# Shaping a minibinder against a DUF2513 protein

The target is a DUF2513 domain-containing protein from Loigolactobacillus coryniformis, and the sequence used may represent just one domain. Its binding site consists mainly of tyrosine-rich strands and neighboring loops.

Target sequence: MKLNHDCIRAVLLELEDRLSLNGLLLPNDLEAFNSYQKFGEDEFIYCLDKLIEAGFLVGYIQRLDDSIYTYSVSSITWNGHEYLDTIRDNKVWHDSKKIASKFTSVSLSLMSEIASKVILKSLHLDEL

The starting 90-residue minibinder: QEKLSEEEIEYLIQQYERVLQQIEYVHQNGLMSKKEAKELIDFIDSFIRKVQAGEATSEEVDMYLELIEAAGDPEKFAEAAKEVLRKLKQ

Modelled complex:
Amino acid sequence: MKLNHDCIRAVLLELEDRLSLNGLLLPNDLEAFNSYQKFGEDEFIYCLDKLIEAGFLVGYIQRLDDSIYTYSVSSITWNGHEYLDTIRDNKVWHDSKKIASKFTSVSLSLMSEIASKVILKSLHLDEL
Amino acid sequence: QEKLSEEEIEYLIQQYERVLQQIEYVHQNGLMSKKEAKELIDFIDSFIRKVQAGEATSEEVDMYLELIEAAGDPEKFAEAAKEVLRKLKQ
Repeated sequence: MKLNHDCIRAVLLELEDRLSLNGLLLPNDLEAFNSYQKFGEDEFIYCLDKLIEAGFLVGYIQRLDDSIYTYSVSSITWNGHEYLDTIRDNKVWHDSKKIASKFTSVSLSLMSEIASKVILKSLHLDEL
Repeated sequence: QEKLSEEEIEYLIQQYERVLQQIEYVHQNGLMSKKEAKELIDFIDSFIRKVQAGEATSEEVDMYLELIEAAGDPEKFAEAAKEVLRKLKQ
């Protein structure tokens, strides 16, 4: 499966709204997410798995043999929050995607750099 | 009696991933069947929801603590897991 940056962003935004200090979100909680309904189970779980692998989420994908049996998320990491803050604004995200669309694919770190530059330009903080 | 302090709730939730990892390991090494692993995971997921809702019984807490205590020794964990599953069928 290819990484869907819209799914990644939607999942992070919903997690920020739903996670509490001592929270643990289980499949029943996560299946109620708007992003789960919008992108479907396979894409949603793939996004969770990659966010955990990238160190943006604290969570666990429980496998039995070759199939996922349960999964959970407990927190967004420092790096996850840093990325989310860069891409959260709708205008920043729209402009960042427009720039990224010039390429076949864009990594999370390149998307973060694009979004940071869009923010600086919007605030007139970029220097000649 | 089955009122858990905030610190106790936090401890039980913090152990979740470790216990699930032990179930996966024990199953992969042939010490627990797939059916037993599924039943135990279902108990743990249901138990965690009950802990978060303030609805866990002291018996359920004790069963989960037995798994935590045995975690780190695959053979002891498999034995504790079978005892927990036996209690669930009563």

The target's strands present Tyr60, Gln62, Leu64 and Tyr69 through Ser72. Its loops supply Asn22, Gly23, Leu24, Leu26 and Asp65, and a helix adds Pro27. The binder meets this surface with helices 1 and 2.

All structures and binding effects described here are computed predictions, not experimental measurements. Each variant makes replacements in the binder, starting from the best design so far, and is compared with that design.

## The strand face and the leucine loop

What follows from K38W/I41S in helix 2? Both original residues rest against target Leu64 and Tyr69, and Ile41 also reaches target Gln62 and Thr70.

Result: The pair is expected to hurt binding and is dropped. Trp38 keeps the lysine's partners, while Ser41 hydrogen-bonds to target Gln62 and packs against Tyr69 alone. The new bond may not repay the loss of isoleucine's nonpolar bulk.

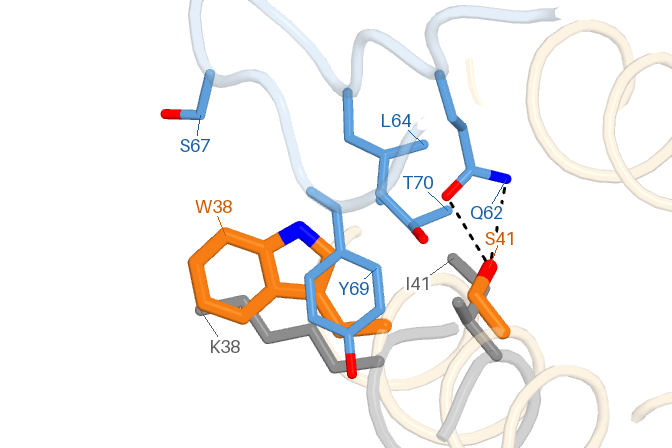
I41S and K38W, with old side chains in gray, new ones in orange, and target Gln62, Leu64, Tyr69 and Thr70 in blue. The close-ups each come from a single predicted structure, whose polar contacts are dashed; the description keeps to bonds found in a majority of the models.

How does Y16W/K34S fare? Tyr16 in helix 1 lies against target Leu24 and Leu26, and Lys34 in helix 2 forms a salt bridge with target Asp65.

Result: Predicted binding is about the same, so the starting design stays. Trp16 keeps both leucines and adds target Tyr60, Thr70, Tyr71 and Ser72, while Ser34 hydrogen-bonds to target Asp65. Broader packing may be offset by the loss of the salt bridge and of contacts with target Gln62.

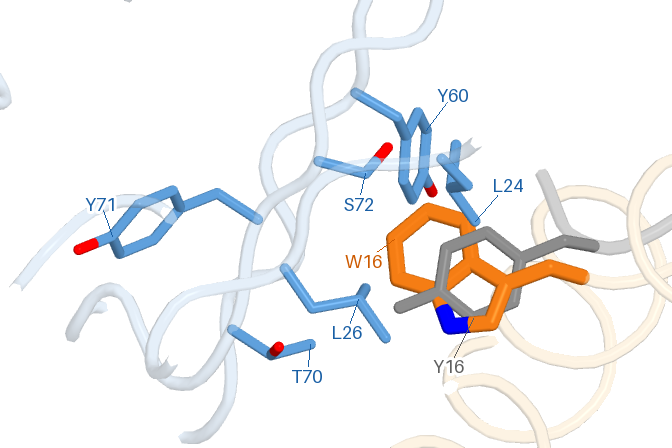
Y16W beside target Leu24, Leu26, Tyr60 and Ser72.

What about E10K/Y16L/E17L/R49W? In helix 1, Glu10 touches target Asn22, Tyr16 the target's loop leucines, and Glu17 target Tyr60. Arg49 in helix 2 meets target Leu26.

Result: This variant is predicted to diminish binding sharply and is discarded. It cannot be placed reliably on the target, so contacts cannot identify the cause.

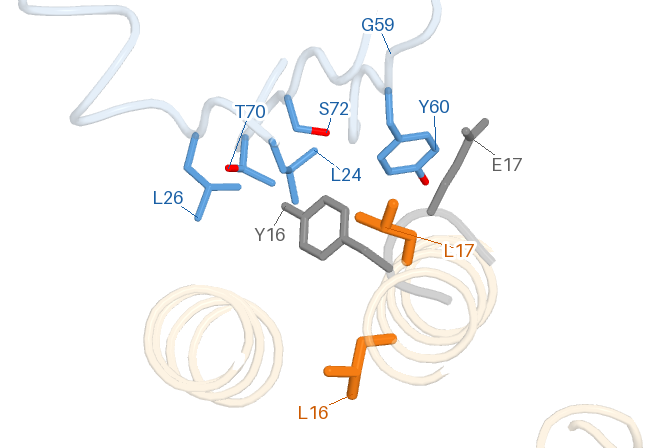
E17L and Y16L with target Leu24, Leu26 and Tyr60.

What does Y16E/Q52Y do? Tyr16 covers the target's loop leucines, and Gln52 in helix 2 hydrogen-bonds to the backbone of target Leu24.

Result: The replacements are expected to hurt binding greatly, and neither is kept. The bound arrangement is uncertain, although a carboxylate would plausibly suit the leucines less well than a ring does.

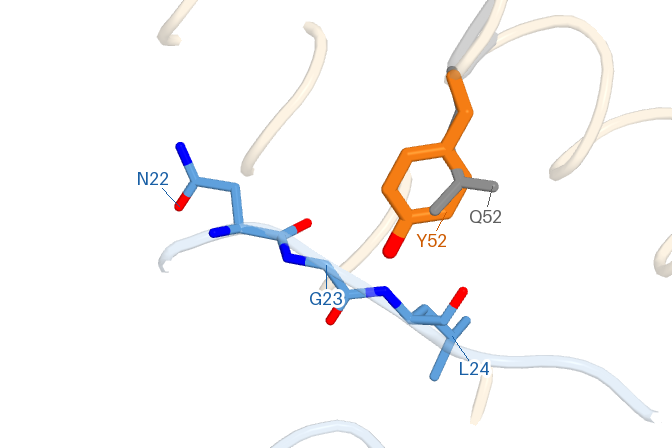
Q52Y laid onto the earlier design's pose, near target Asn22, Gly23 and Leu24.

## Around target Gln62, Asp65 and Tyr69

How does helix 1 take L20Y/H27R? Leu20 contacts target Tyr60 and Gln62, with its backbone hydrogen-bonded to the latter. His27 hydrogen-bonds to target Asp65.

Result: Binding is predicted to diminish steeply, and the pair is set aside. No dependable complex emerges, so crowding by the larger side chains is only a guess.

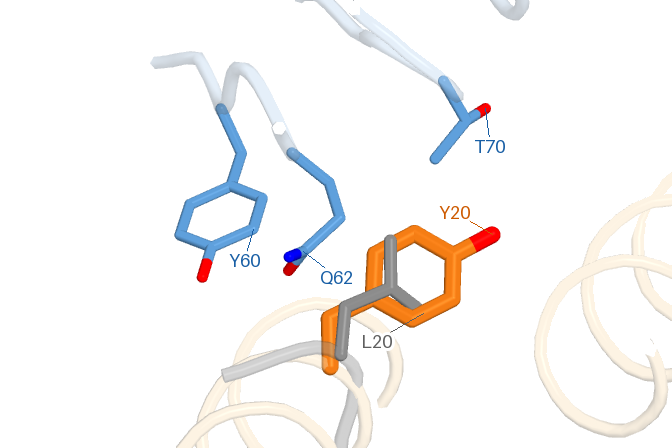
L20Y near target Tyr60, Gln62 and Thr70.

What happens with E17L/I41Q? Glu17 leans on target Tyr60, and Ile41 sits among target Gln62, Leu64, Tyr69 and Thr70.

Result: Expected to hurt binding badly, this variant is dropped. Its position on the target is unresolved. Burying a polar amide at position 41 could be costly, but Leu17 may also contribute.

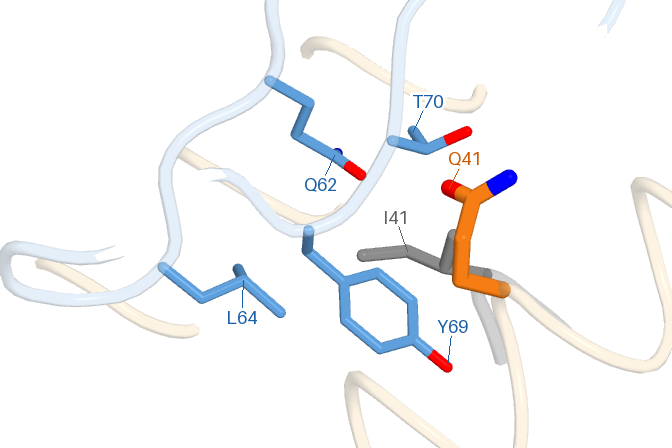
I41Q among target Gln62, Leu64, Tyr69 and Thr70.

Where does H27N/D42V lead? His27 bonds to target Asp65, while Asp42 in helix 2 both touches and hydrogen-bonds to target Tyr69.

Result: The pair is predicted to diminish binding greatly and is not retained. Asn27 rests on target Leu64, and Val42 only grazes target Tyr69. Both original hydrogen bonds vanish, as does the one from binder Asp45 to target Thr70, suggesting that these polar links help seat the helices.

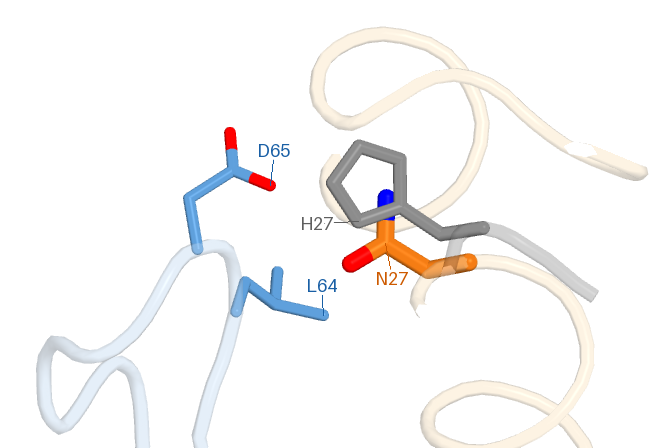
H27N beside target Leu64 and Asp65.

What is the effect of E17R/L20N? Both original residues touch target Tyr60, and Leu20 also engages target Gln62.

Result: Little change in binding is expected, and the starting design remains. Arg17 and Asn20 preserve those contacts, including the backbone hydrogen bond, which probably explains the tolerance.

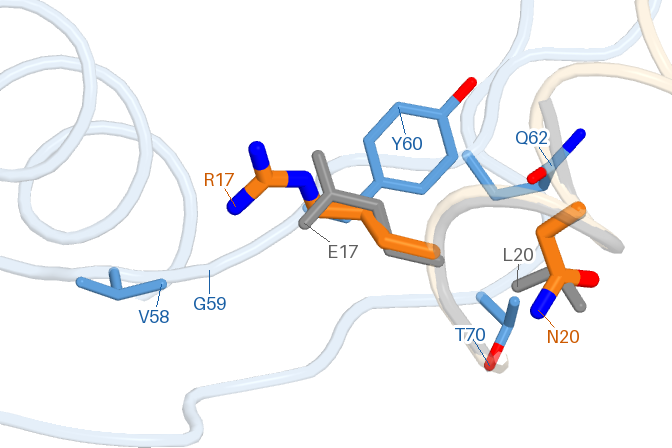
L20N and E17R with target Tyr60 and Gln62.

How does E6I/D42L compare? Glu6 in helix 1 has no consistent partner, whereas Asp42 hydrogen-bonds to target Tyr69.

Result: This combination is expected to hurt binding and is left behind. Ile6 finds no steady partner either, and Leu42 scarcely reaches target Tyr69. As with valine, a nonpolar side chain cannot supply the aspartate's hydrogen bond, a likely source of the loss.

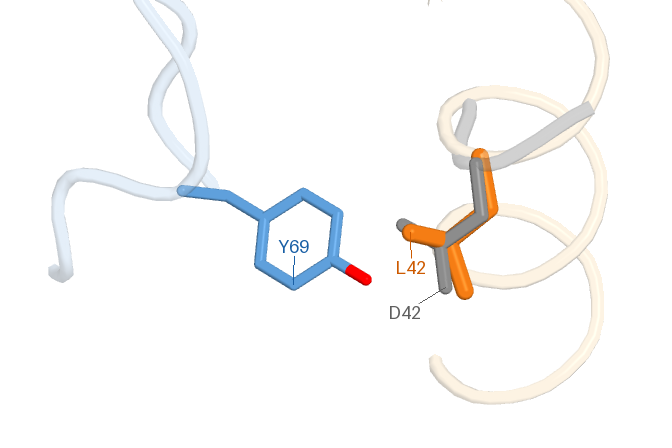
D42L next to target Tyr69.

## From the leucine loop to target Tyr60

What comes of Y16D/E17S? Tyr16 spans target Leu24 and Leu26, and Glu17 meets target Tyr60.

Result: The variant is predicted to diminish binding and is dropped. Ser17 still touches target Tyr60, but Asp16 retains only target Leu24. A short, charged side chain probably covers this nonpolar patch poorly.

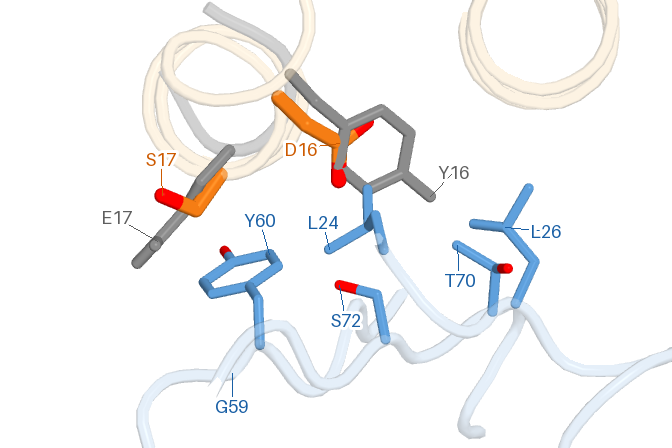
Y16D and E17S near target Leu24, Leu26 and Tyr60.

How does Y16W/I41V perform? Tyr16 contacts the target's loop leucines, and Ile41 contacts target Gln62, Leu64, Tyr69 and Thr70.

Result: Together they are expected to hurt binding severely, so neither carries forward. Trp16 again spreads to target Tyr60 and Ser72, but Val41 reaches only target Tyr69 and Thr70. Because tryptophan is tolerated alongside K34S, suspicion falls on the smaller valine, though it is not tested alone.

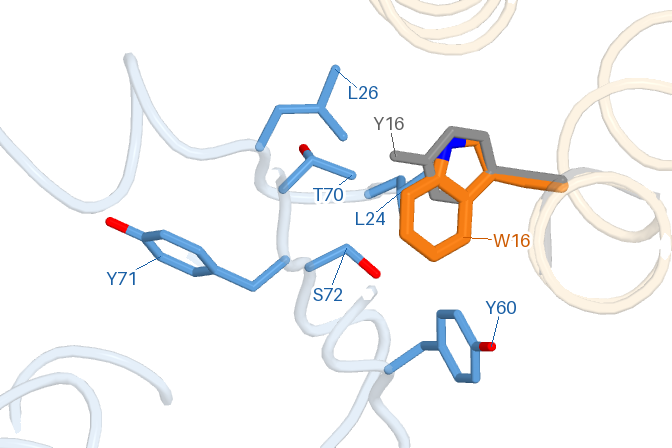
Y16W with target Leu24, Leu26, Tyr60 and Ser72.

What does K38I/D45E/I48L/Q52L do along helix 2? Lys38 touches target Leu64 and Tyr69, and Ile48 touches target Leu26. Asp45 hydrogen-bonds to target Thr70, and Gln52 to the backbone of target Leu24.

Result: Predicted binding holds roughly level, and the set is not adopted. Ile38 keeps the same partners, and Glu45 keeps its bond while adding target Leu26. Leu48 shifts to target Leu24, and Leu52 loses the backbone bond. Gains and losses may cancel.

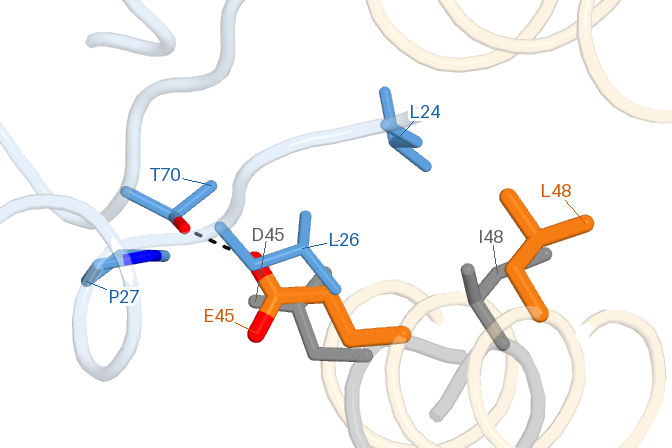
D45E and I48L near target Leu24, Leu26 and Thr70.

What follows from Q15E/Q21D/A37L/R49S? In helix 1, Gln15 has no steady partner and Gln21 touches target Tyr60. In helix 2, Ala37 meets target Leu64 and Arg49 meets target Leu26.

Result: This set is predicted to boost binding and becomes the best design so far. Asp21 hydrogen-bonds to target Tyr60 through both side chain and backbone, and Leu37 offers target Leu64 a larger nonpolar surface. Glu15 remains unengaged, and Ser49 just brushes target Leu26. The new bonds and fuller packing plausibly outweigh binder Glu24's lost bond to target Tyr60, but no single replacement can be credited.

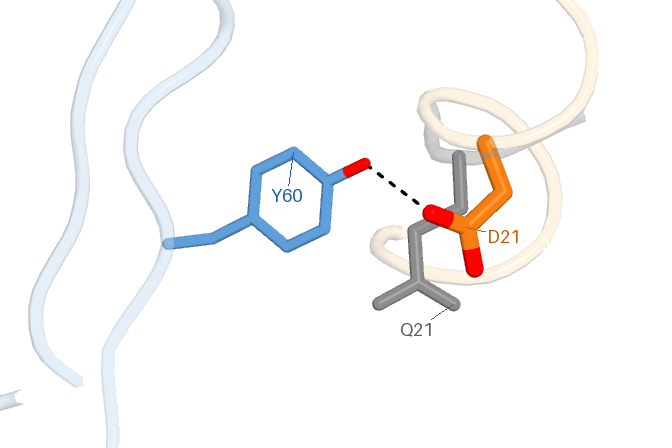
Q21D beside target Tyr60.

## The rim of the site and target Thr70

How does E17K/I23H/E24D/S49Y fare? In helix 1, Glu17 contacts target Tyr60, Ile23 contacts target Leu64, and Glu24 skims target Tyr60, Gln62 and Leu64. Ser49 lightly touches target Leu26.

Result: The variant is expected to hurt binding greatly and is discarded. Lys17 stays on target Tyr60, Asp24 bonds to target Gln62, and Tyr49 packs against target Leu26 and Asn28, bonding to the latter's backbone. However, binder His23 and His27 lose hold of target Leu64, and His27 loses its bond to target Asp65. Loosening that edge may outweigh the additions.

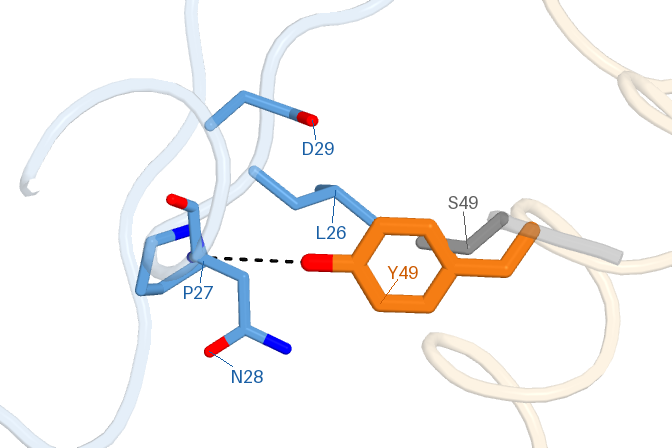
S49Y near target Leu26, Pro27 and Asn28.

What about K34R/D45E, which preserves both charges? Lys34 pairs with target Asp65, and Asp45 hydrogen-bonds to target Thr70.

Result: Binding is predicted to diminish, so both original residues stay. Arg34 keeps the salt bridge, and Glu45 keeps the hydrogen bond while reaching target Pro27. The contacts do not explain the decline.

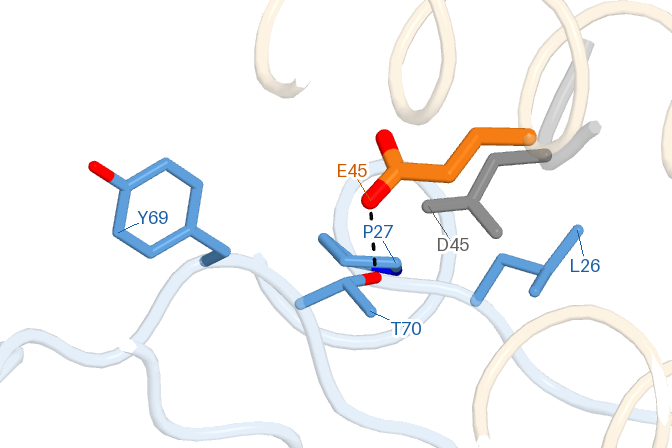
D45E with target Pro27 and Thr70.

What does Y16R/E17N bring? Tyr16 lies on target Leu24 and Leu26, and Glu17 on target Tyr60.

Result: The pair is expected to help binding, and both replacements carry forward. Arg16 packs against target Leu26 and hydrogen-bonds to target Thr70 and Ser72, while Asn17 maintains contact with target Tyr60. Arginine may suit this boundary because its hydrocarbon stem can meet leucine while its tip reaches polar groups.

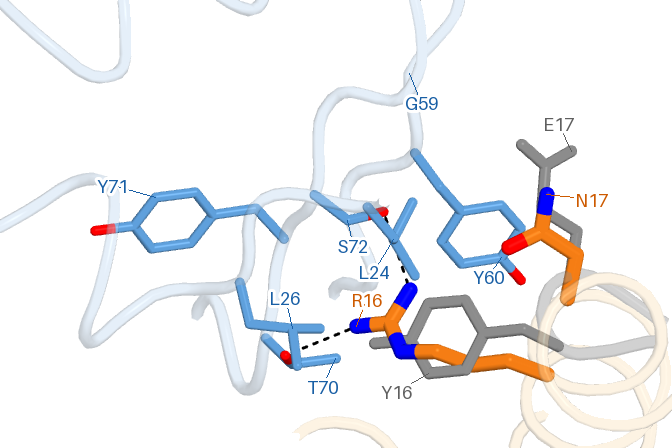
Y16R and E17N with target Leu26, Tyr60, Thr70 and Ser72.

How does K38A/I48F compare? Lys38 now rests on target Tyr69, and Ile48 on target Leu26.

Result: These replacements are predicted to diminish binding and are dropped. Ala38 still touches target Tyr69, while Phe48 moves to target Leu24. Binder Ile13 loses that leucine, and binder Arg16 loses target Leu26 and Thr70. Since Leu48 makes the same shift in a neutral variant, the ring's disturbance of its neighbors is a likelier cause than the shift itself.

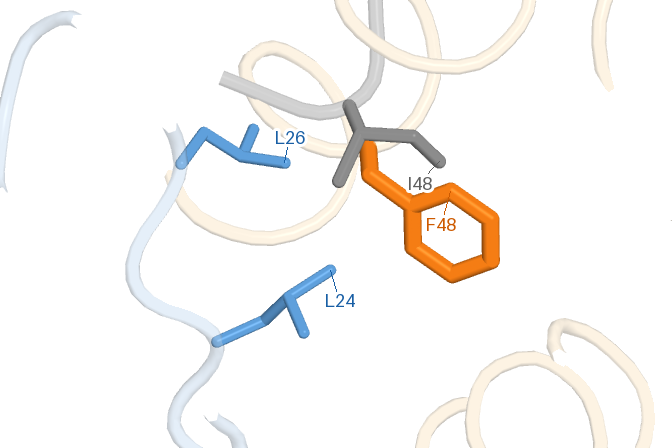
I48F beside target Leu24 and Leu26.

What happens with E10I/E24G in helix 1? Glu10 now makes only glancing contact with target Asn22, as does Glu24 with target Gln62 and Leu64.

Result: Predicted to boost binding, the pair is kept. Ile10 settles against target Asn22, while Gly24 remains marginal to the interface. Added packing, removal of poorly engaged charges, or both could account for the gain.

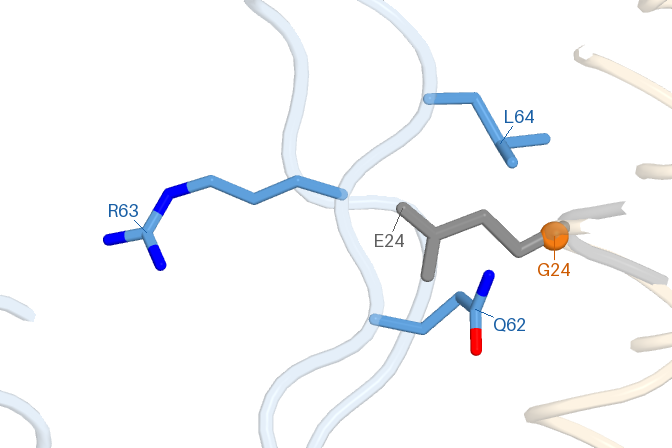
E24G near target Gln62, Arg63 and Leu64.

## The whole interface

The best design overall carries E10I/Q15E/Y16R/E17N/Q21D/E24G/A37L/R49S. It is predicted to bind far better than the starting design, with a confidently modelled interface.

Final sequence: QEKLSEEEIIYLIQERNRVLDQIGYVHQNGLMSKKELKELIDFIDSFISKVQAGEATSEEVDMYLELIEAAGDPEKFAEAAKEVLRKLKQ

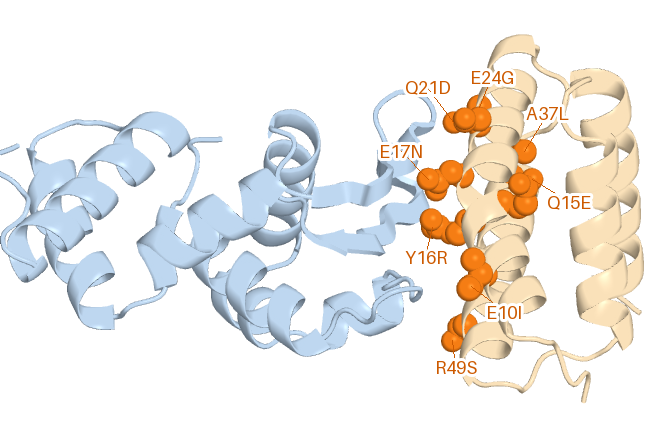
The final complex, with the target in pale blue, the binder in pale orange, and side chains that differ from the start as orange spheres.

The predictions favor nonpolar packing interspersed with well-placed polar bonds, although every preference is inferred from replacements made in groups. For packing, they favor binder Ile41 on target Tyr69 and Thr70, Leu37 on target Leu64, Ile13 and Ile48 on the target's loop leucines, and Ile10 on target Asn22.

For polar links, they favor binder Arg16 reaching target Thr70 and Ser72, Asp21 at target Tyr60, and His27 and Lys34 at target Asp65. Binder Asp45 bonds to target Thr70, and Gln52 to the backbone of target Leu24, though a neutral variant does without the latter bond. Aspartate is also favored at binder position 42, even though its bond to target Tyr69 is absent from the final model.

On the binder, the predictions argue against smaller or polar residues at 41, acidic residues at 16, nonpolar residues at 42, and aromatic rings at 20 or 48. They also discourage giving up His27's bond to target Asp65, even in exchange for new contacts elsewhere.